# Substitutions in a nanobody directed at an archaeal RelE/StbE family toxin

The surface covered by the binder comprised a strand near the target's N terminus and the neighbouring helices, where hydrophobic side chains lay among charged ones. The target was an archaeal mRNA interferase toxin of the RelE/StbE family, from a type II toxin-antitoxin system, and the binder was a nanobody (VHH). All structures and binding outcomes described here were computed, not measured.

Target sequence: MKYKIKTTKPFEKDFKNSNKNIREIAINKIEKLRNNPHSFKRLHGSLKGKYSLRVGEYRIVYAIDDDKKEVILYCLSHRKKVYERV

Starting nanobody: EVQLVESGGGVVQPGGSLRLSCAASGSDSIILGMAWYRQAPGKQRELVALIKTSGSTKSADSVKGRFTISRVNAKDTVYLQMNSLRPEDTALYYCYMTTLADDGKAGYWGQGTLVTVSS

In silico complex, binder last:
Amino acid sequence: MKYKIKTTKPFEKDFKNSNKNIREIAINKIEKLRNNPHSFKRLHGSLKGKYSLRVGEYRIVYAIDDDKKEVILYCLSHRKKVYERV
Amino acid sequence: EVQLVESGGGVVQPGGSLRLSCAASGSDSIILGMAWYRQAPGKQRELVALIKTSGSTKSADSVKGRFTISRVNAKDTVYLQMNSLRPEDTALYYCYMTTLADDGKAGYWGQGTLVTVSS
Repeated sequence: MKYKIKTTKPFEKDFKNSNKNIREIAINKIEKLRNNPHSFKRLHGSLKGKYSLRVGEYRIVYAIDDDKKEVILYCLSHRKKVYERV
Repeated sequence: EVQLVESGGGVVQPGGSLRLSCAASGSDSIILGMAWYRQAPGKQRELVALIKTSGSTKSADSVKGRFTISRVNAKDTVYLQMNSLRPEDTALYYCYMTTLADDGKAGYWGQGTLVTVSS
């Protein structure tokens, strides 16, 4: 069963501000979230309950709502700044 | 809500050219696929061409070699360059776009722009 993708305004802004290569990689990897969103890195500390998807030097931070079968995309942030954004 | 604004339709003679354009507006939504469809009187709406974010395309056999789809991702804009137009290309041409986020809709349609090819 596929998960539905939900975006947030911060994610949309980050995505549109990224370069073409990052956007293309992100789209392809987000398709993997539709099928198996639990397979990527779990985050800890202040981001406990969220996940990280690698896109080059950037990360997509997301959460999973298993009851609604939704993946919520929070940001597309440089790997060194993930805990500062979300 | 995504709104699509189409332009470029008109009346041309056989063998002429037109360039259609369509831009998404009214939202920060992320556009994935862009396409052109057409519907002639008495016929079903048919795919003319589609283009993915990567730039890869697919076209109907009836327009291959004559029509070229292209897109500008930074502007969420799709174009259809139509060359060597024939009377059978006369139709209402619709822009169609899909979004990354799933909002319950299959996709978004433009209002249509009329292309008439007649001598």

Residues were numbered sequentially along each chain, without an antibody numbering scheme. In the starting model, binder Ile30 in CDR1 lay against target Phe11, Glu12 and Phe15, while binder Leu32 (CDR1) and Thr53 (CDR2) met target Ile27. In CDR3, Leu100 contacted target Phe11 and Ile30, and Asp102 linked the target strand to target Arg34. Each round altered the best design so far, termed the working design.

## 1. S29Y, I30M, S54G and D102T

Together, S29Y, I30M, S54G and D102T were predicted to destabilize the complex. The nanobody adopted a different pose, with its residue 30 leaving target Phe11, Glu12 and Phe15 for Ile5, Ile30 and Glu31. Binder Asp102 had hydrogen-bonded to the target strand and formed a salt bridge with target Arg34, whereas Thr102 lay by target Arg23 and Glu24. No single substitution could be blamed for the rearrangement, and the starting design was retained.

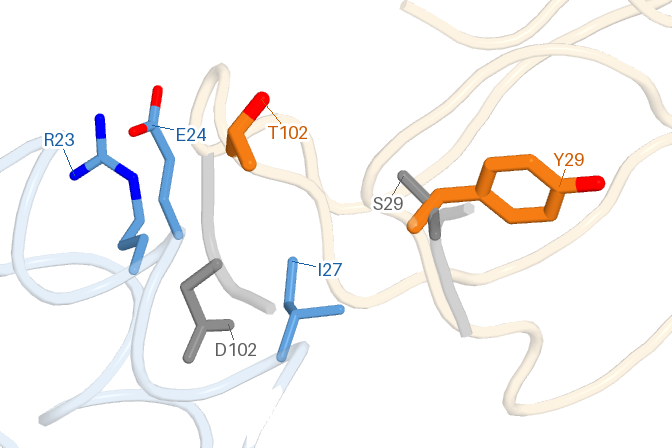
D102T and S29Y near target Arg23, Glu24 and Ile27, with old side chains in gray, new ones in orange and target residues in blue. Here and below, any dashes link polar atoms that lie close in one sampled model; the text follows the consensus of the predictions, so the two can differ.

## 2. T53N, K58I and D102P

T53N, K58I and D102P made the nanobody a tighter binder in the prediction. Binder Pro102 gave up the aspartate's hydrogen bonds and salt bridge, but the pose shifted and binder Ala101 gained backbone-to-backbone hydrogen bonding with target Thr7. Binder Asp28 also moved away from the like charge of target Glu12. In CDR2, Asn53 still met target Ile27, and residue 58 had no lasting contact in either form. Proline restricts the backbone and may have favored the new loop placement. All three substitutions were carried forward.

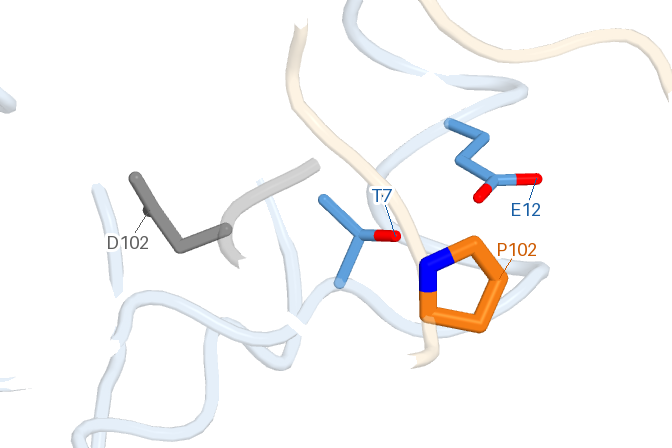
D102P with target Thr7 and Glu12.

## 3. I30T, L32Y, L100I and D103G

The variant with I30T, L32Y, L100I and D103G was expected to bind far worse, and was discarded. It could not be placed reliably on the target. Beforehand, binder Ile30 had rested on target Glu12 and Phe15, Leu32 on target Ile27 and Leu100 on target Ile30. Changing the polarity or shape of these aliphatic side chains together may have spoiled their fit.

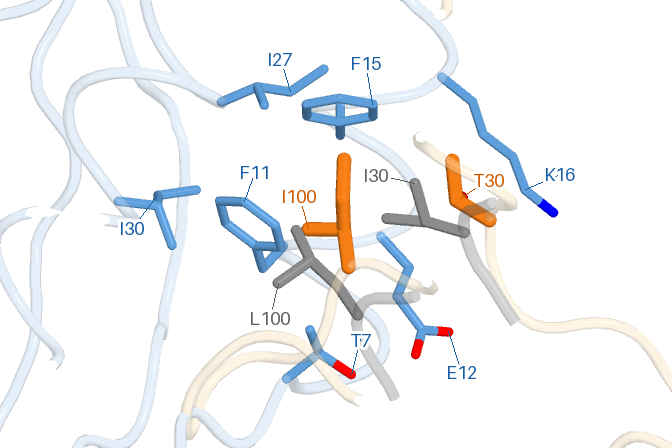
I30T and L100I with target Phe11, Glu12, Phe15 and Ile30.

## 4. I30R, L100F and D103S

When I30R, L100F and D103S were introduced, predicted binding was greatly weakened. No dependable pose emerged, leaving only the earlier contacts to interpret. Arginine would have brought a charge to the nonpolar contact with target Phe15, and phenylalanine a rigid ring to the one with target Ile30. Binder Asp103 had only grazed target Lys4 and Lys6. None of the substitutions was kept.

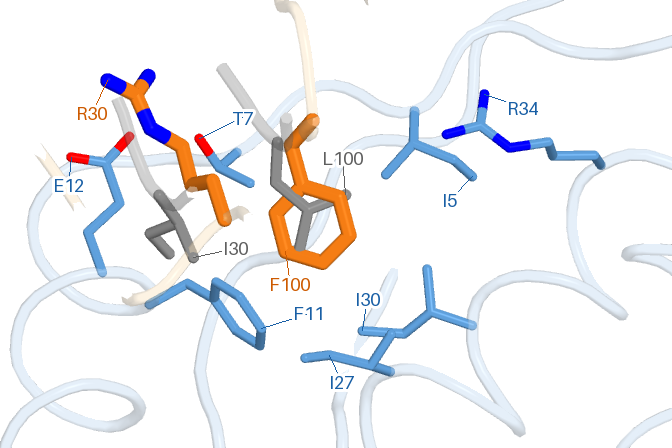
L100F and I30R with target Ile5, Phe11, Glu12 and Ile30.

## 5. I58N, T99I and A101G

I58N, T99I and A101G left the computed stability of the complex about unchanged. Binder Gly101 preserved the hydrogen bonding to target Thr7, which required only its backbone, and neither Asn58 nor Ile99 engaged the target. As the pose shifted, binder Ile30 reached target Phe11 and binder Asp103 gained a backbone hydrogen bond to target Lys4, while binder Leu100 exchanged target Ile30 for Thr7. Gains and losses may have cancelled, and the working design stayed as it was.

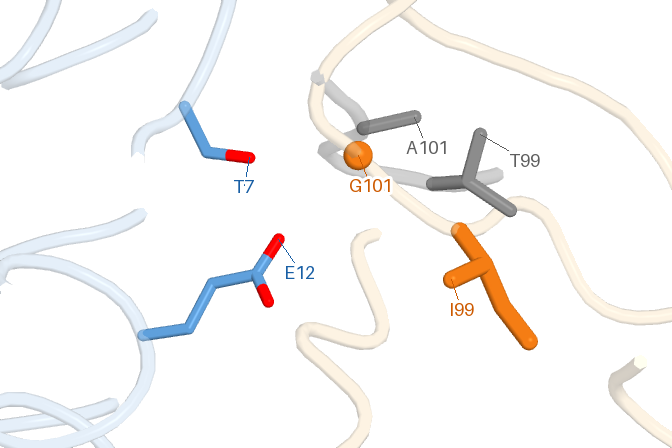
A101G and T99I with target Thr7 and Glu12.

## 6. A101G, D103E and K105Y

A101G, D103E and K105Y yielded a much tighter predicted binder. Binder Lys105 had made no stable contact, but Tyr105 lay against target Ile5 and Arg34 and hydrogen-bonded to Glu31. An aromatic ring suits such a site because it can cover both an aliphatic side chain and the flat face of an arginine, which would tend to repel lysine.

Binder Glu103 formed a backbone hydrogen bond to target Lys4, and Gly101 remained paired with target Thr7. Elsewhere, binder Asp28, Ile30 and Asn53 gained contacts with target Lys16, Phe11 and Phe15, respectively. The individual contributions were not separated, and all three substitutions entered the working design.

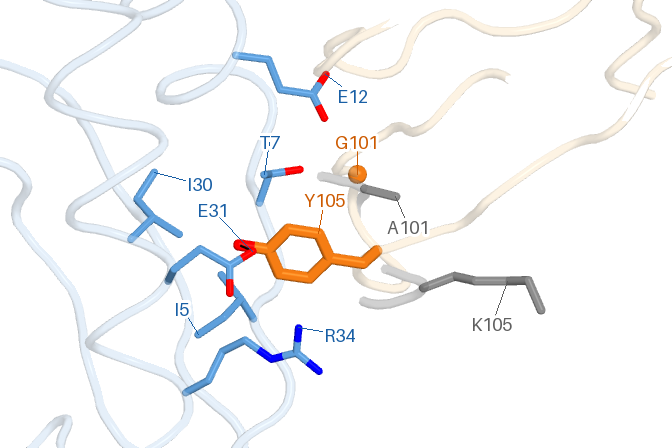
A101G and K105Y with target Ile5, Thr7, Glu31 and Arg34.

## 7. N53L, Y105K and A106Q

The variant carrying N53L, Y105K and A106Q was predicted to bind far worse. Returning binder residue 105 to lysine removed its contacts with target Ile5, Glu31 and Arg34. Binder Leu53 still touched target Phe15 and Ile27 and lay against Arg23, but lacked the asparagine's hydrogen bond to that arginine. Binder residue 106 made no lasting contact either way. The losses at 53 and 105 could each have contributed, and the variant was dropped.

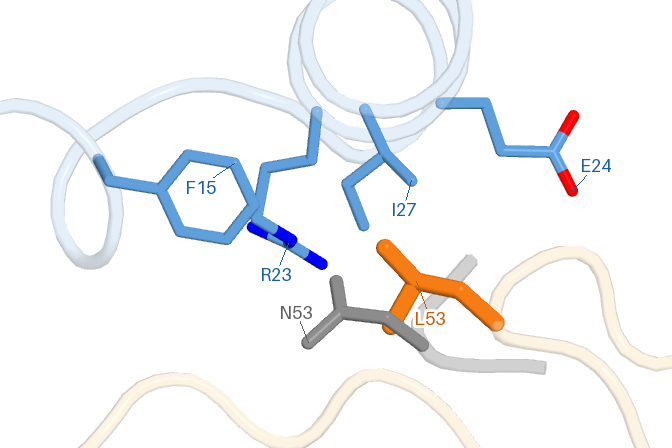
N53L with target Phe15, Arg23, Glu24 and Ile27.

## 8. D28I, S29G, G33S and A106Q

With D28I, S29G, G33S and A106Q introduced, modelled binding improved. The backbone hydrogen bond to target Lys16 passed from binder residue 28 to Gly29, perhaps helped by the flexibility of glycine. Binder Ile28, Ser33 and Gln106 had no persistent partners on the target, so the contacts explained little of the gain. All four substitutions were adopted, and the presence of A106Q suggested that it had not driven the loss in round 7.

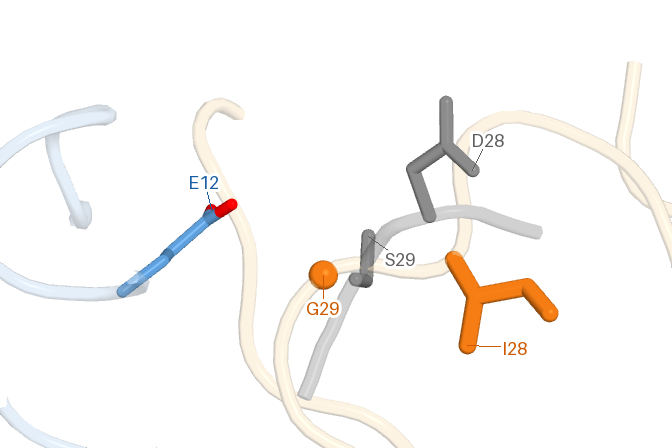
S29G and D28I with target Glu12.

## 9. I30Y, E103R and G104P

I30Y, E103R and G104P strongly destabilized the predicted complex and were rejected. The model gave no trustworthy placement. Tyrosine may have been too large for the site of binder Ile30 on target Phe11, Glu12 and Phe15. In CDR3, Arg103 would have put a positive charge near target Lys4, and Pro104 would have constrained the backbone beside the target strand.

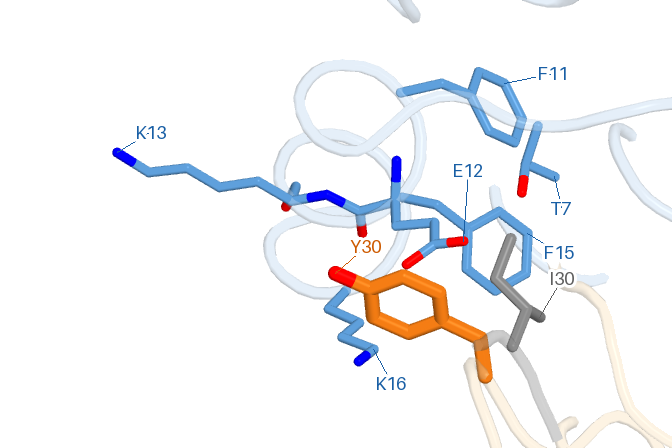
I30Y with target Phe11, Glu12, Phe15 and Lys16.

## 10. L100M, G101L, E103W and Y105H

L100M, G101L, E103W and Y105H were expected to make a far looser binder. The pose was unresolved. Every replaced residue had engaged the target strand: Leu100 and Tyr105 through packing against target Ile5, and Gly101 and Glu103 through backbone hydrogen bonds to target Thr7 and Lys4. Bulkier residues at 101 and 103 may have hindered that close approach. The working design was retained.

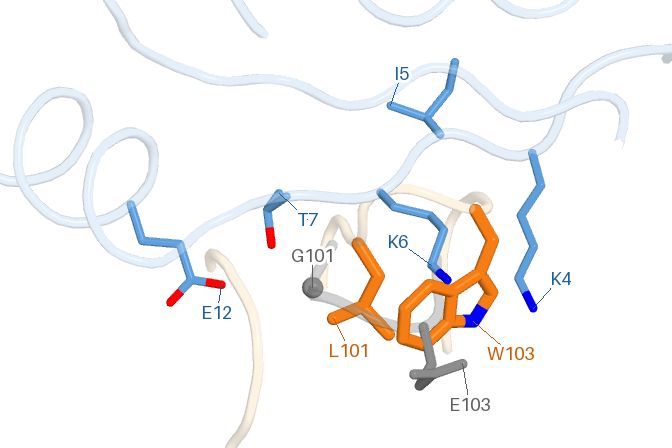
E103W and G101L with target Lys4, Ile5, Lys6 and Thr7.

## 11. L100F, G101N and G104D

The L100F, G101N and G104D variant bound far worse in the prediction and was set aside. Binder Phe100 kept target Ile5 and Ile30 but lost Thr7, Asn101 no longer paired with that threonine, and Asp104 made no stable contact. The backbone hydrogen bonds to target Lys4 and Lys16 also disappeared, as did the contact of binder Tyr105 with target Ile5. The larger side chains appeared to have eased CDR3 off the strand.

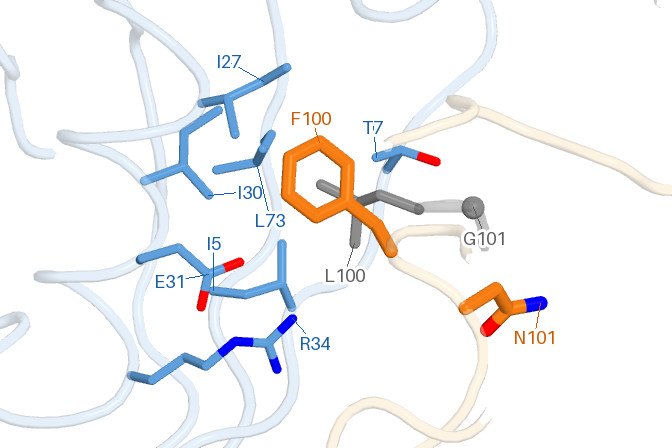
L100F and G101N with target Ile5, Thr7 and Ile30.

## 12. S54N, G101A and Y105H

Introducing S54N, G101A and Y105H sharply weakened computed binding. The contacts did not account for this. Binder Asn54 stayed on target Glu24, Ala101 stayed paired with target Thr7, and His105 kept target Ile5 and Arg34 while adding a hydrogen bond to the latter. The smaller, more polar histidine might have covered the site less well than tyrosine, but it was not tested alone. Nothing was carried forward.

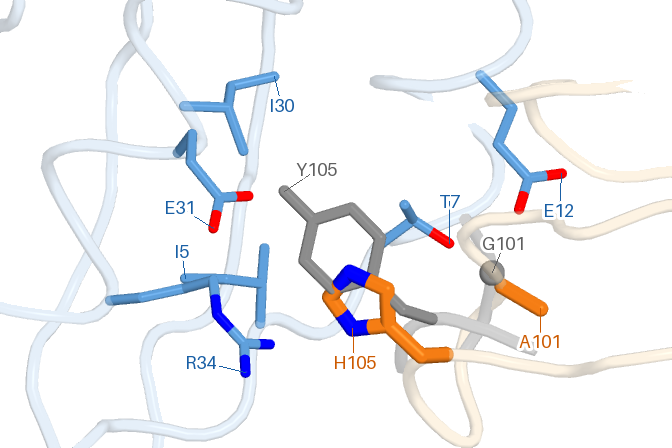
Y105H and G101A with target Ile5, Thr7 and Arg34.

## 13. G29A, L32G, P102Q and G104S

G29A, L32G, P102Q and G104S were predicted to destabilize the complex severely. No credible pose was obtained. L32G removed the side chain that had covered target Ile27. Binder Gly29 had bonded to target Lys16 through its backbone, while Pro102 and Gly104 had only skimmed the target, so replacing these residues may have mattered mainly through loop shape. The variant was discarded.

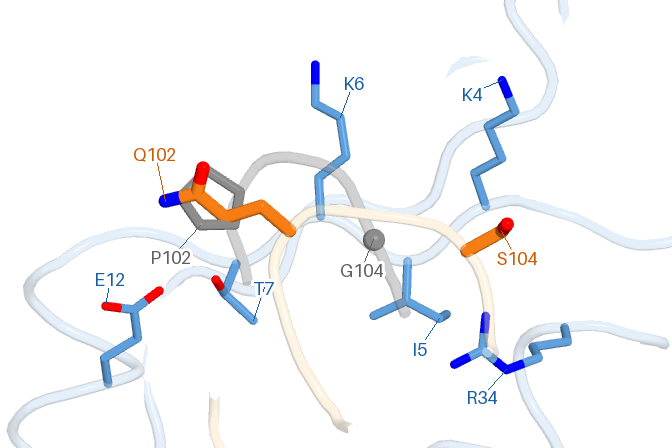
G104S and P102Q with target Lys4, Ile5, Lys6 and Thr7.

## 14. S54R, L100R and P102E

S54R, L100R and P102E produced a much looser predicted binder, which was not kept. Its position on the target was uncertain. Binder Leu100 had nestled among target Ile5, Thr7 and Ile30, a largely nonpolar site where burying arginine would probably be costly. Binder Arg54 might in principle have paired with target Glu24, and Glu102 with target Lys6, but neither pairing could be established.

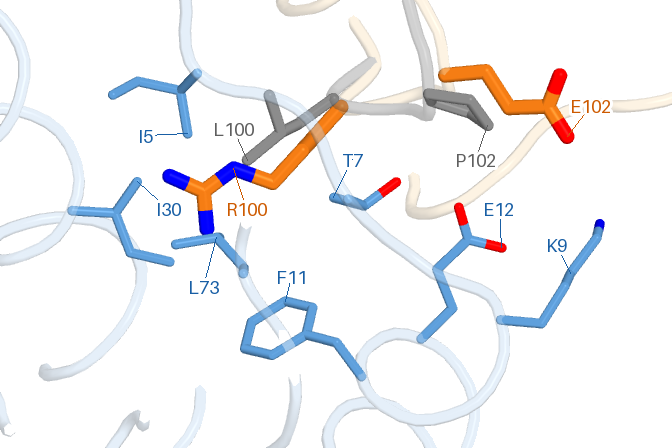
L100R and P102E with target Ile5, Thr7, Glu12 and Ile30.

## 15. I30V, E103D and Y105F

The variant with I30V, E103D and Y105F was expected to bind worse. Binder Val30 kept target Glu12 and Phe15 but no longer reached Phe11, and binder Asp103 lost the backbone hydrogen bond to target Lys4. Binder Phe105 preserved the ring contacts with target Ile5 and Arg34. Shortening residues 30 and 103 was a plausible cause, although a role for the tyrosine hydroxyl was not excluded. The working design stood.

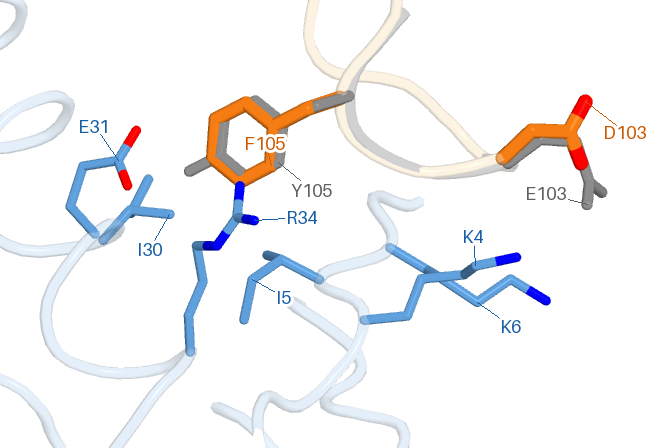
Y105F and E103D with target Lys4, Ile5, Glu31 and Arg34.

## 16. N53T, G101S and Y105K

When N53T, G101S and Y105K were introduced, predicted binding fell steeply. Binder Thr53 kept target Ile27 but lost Phe15 and the hydrogen bond to Arg23, and binder Lys105 merely brushed target Ile5 and Arg34. Binder Ser101 remained paired with target Thr7. Binder Gly29, Leu32 and Ser54 also lost their contacts, which a new one between binder Asn73 and target Lys20 apparently did not offset. The substitutions were rejected.

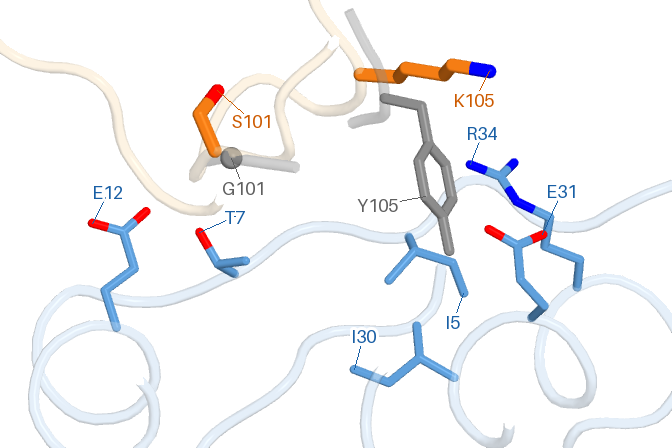
G101S and Y105K with target Ile5, Thr7 and Arg34.

## 17. L32F, L100I and G104D

L32F, L100I and G104D greatly destabilized the modelled complex and were not adopted. This occurred although binder Asp104 gained backbone pairing with target Ile5 and a salt bridge with Arg34, and binder Glu103 a salt bridge with target Lys6. Binder Phe32 stayed on target Ile27, but Ile100 lost target Ile30, and the backbone hydrogen bonds to target Lys4 and Lys16 vanished. Charged groups must shed water to pair, so the new bridges may have been worth less than the contacts lost.

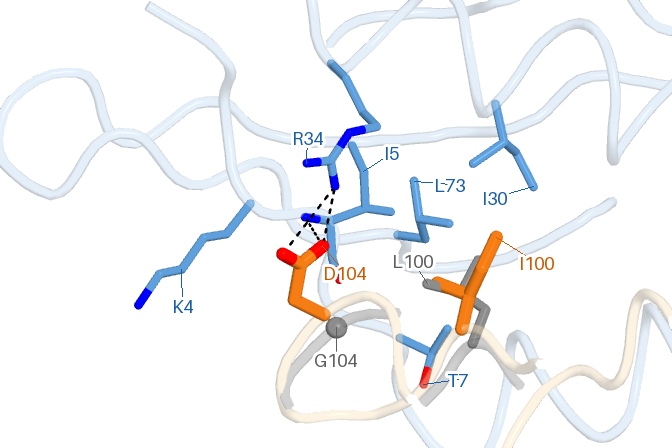
L100I and G104D with target Lys4, Ile5, Ile30 and Arg34.

## The final design and the target's preferences

The best design overall came from round 8 and was predicted to bind far better than the starting nanobody. It carried D28I, S29G, G33S, T53N, K58I, A101G, D102P, D103E, K105Y and A106Q.

Final sequence: EVQLVESGGGVVQPGGSLRLSCAASGSIGIILSMAWYRQAPGKQRELVALIKNSGSTISADSVKGRFTISRVNAKDTVYLQMNSLRPEDTALYYCYMTTLGPEGYQGYWGQGTLVTVSS

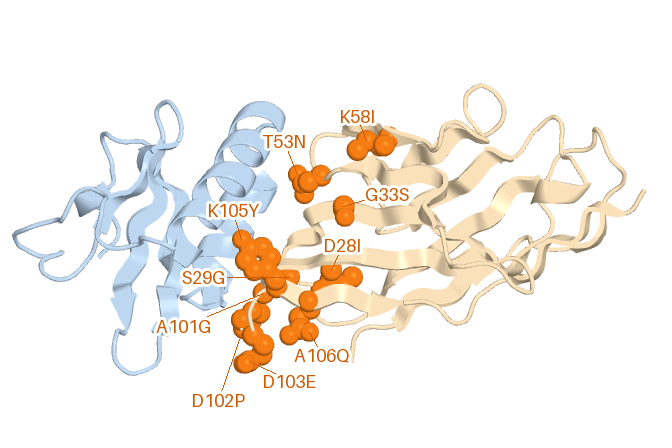
The whole final complex, with the target in pale blue, the binder in pale orange and side chains differing from the start as orange spheres.

Because substitutions were always made in groups, preferences at single positions remained inferences. In CDR3, the predictions favored leucine at 100 against target Ile5, Thr7 and Ile30, and tyrosine at 105 against target Ile5 and Arg34. Between them, binder Gly101 and Glu103 supplied backbone hydrogen bonds to target Thr7 and Lys4, with Pro102 and Gly104 probably shaping the loop. Along the helices, the favored binder residues were Gly29 bonded to target Lys16, Ile30 on target Phe11 and Phe15, Leu32 on target Ile27, Asn53 hydrogen-bonded to target Arg23, and a small Ser54 beside target Glu24.

The predictions disfavored variants that resized, reshaped or charged the aliphatic residues at binder positions 30, 32 and 100, put lysine or histidine at 105, placed large side chains at 101 or replaced Gly104. Overall, they favored closely fitted hydrophobic side chains and backbone hydrogen bonding over additional salt bridges.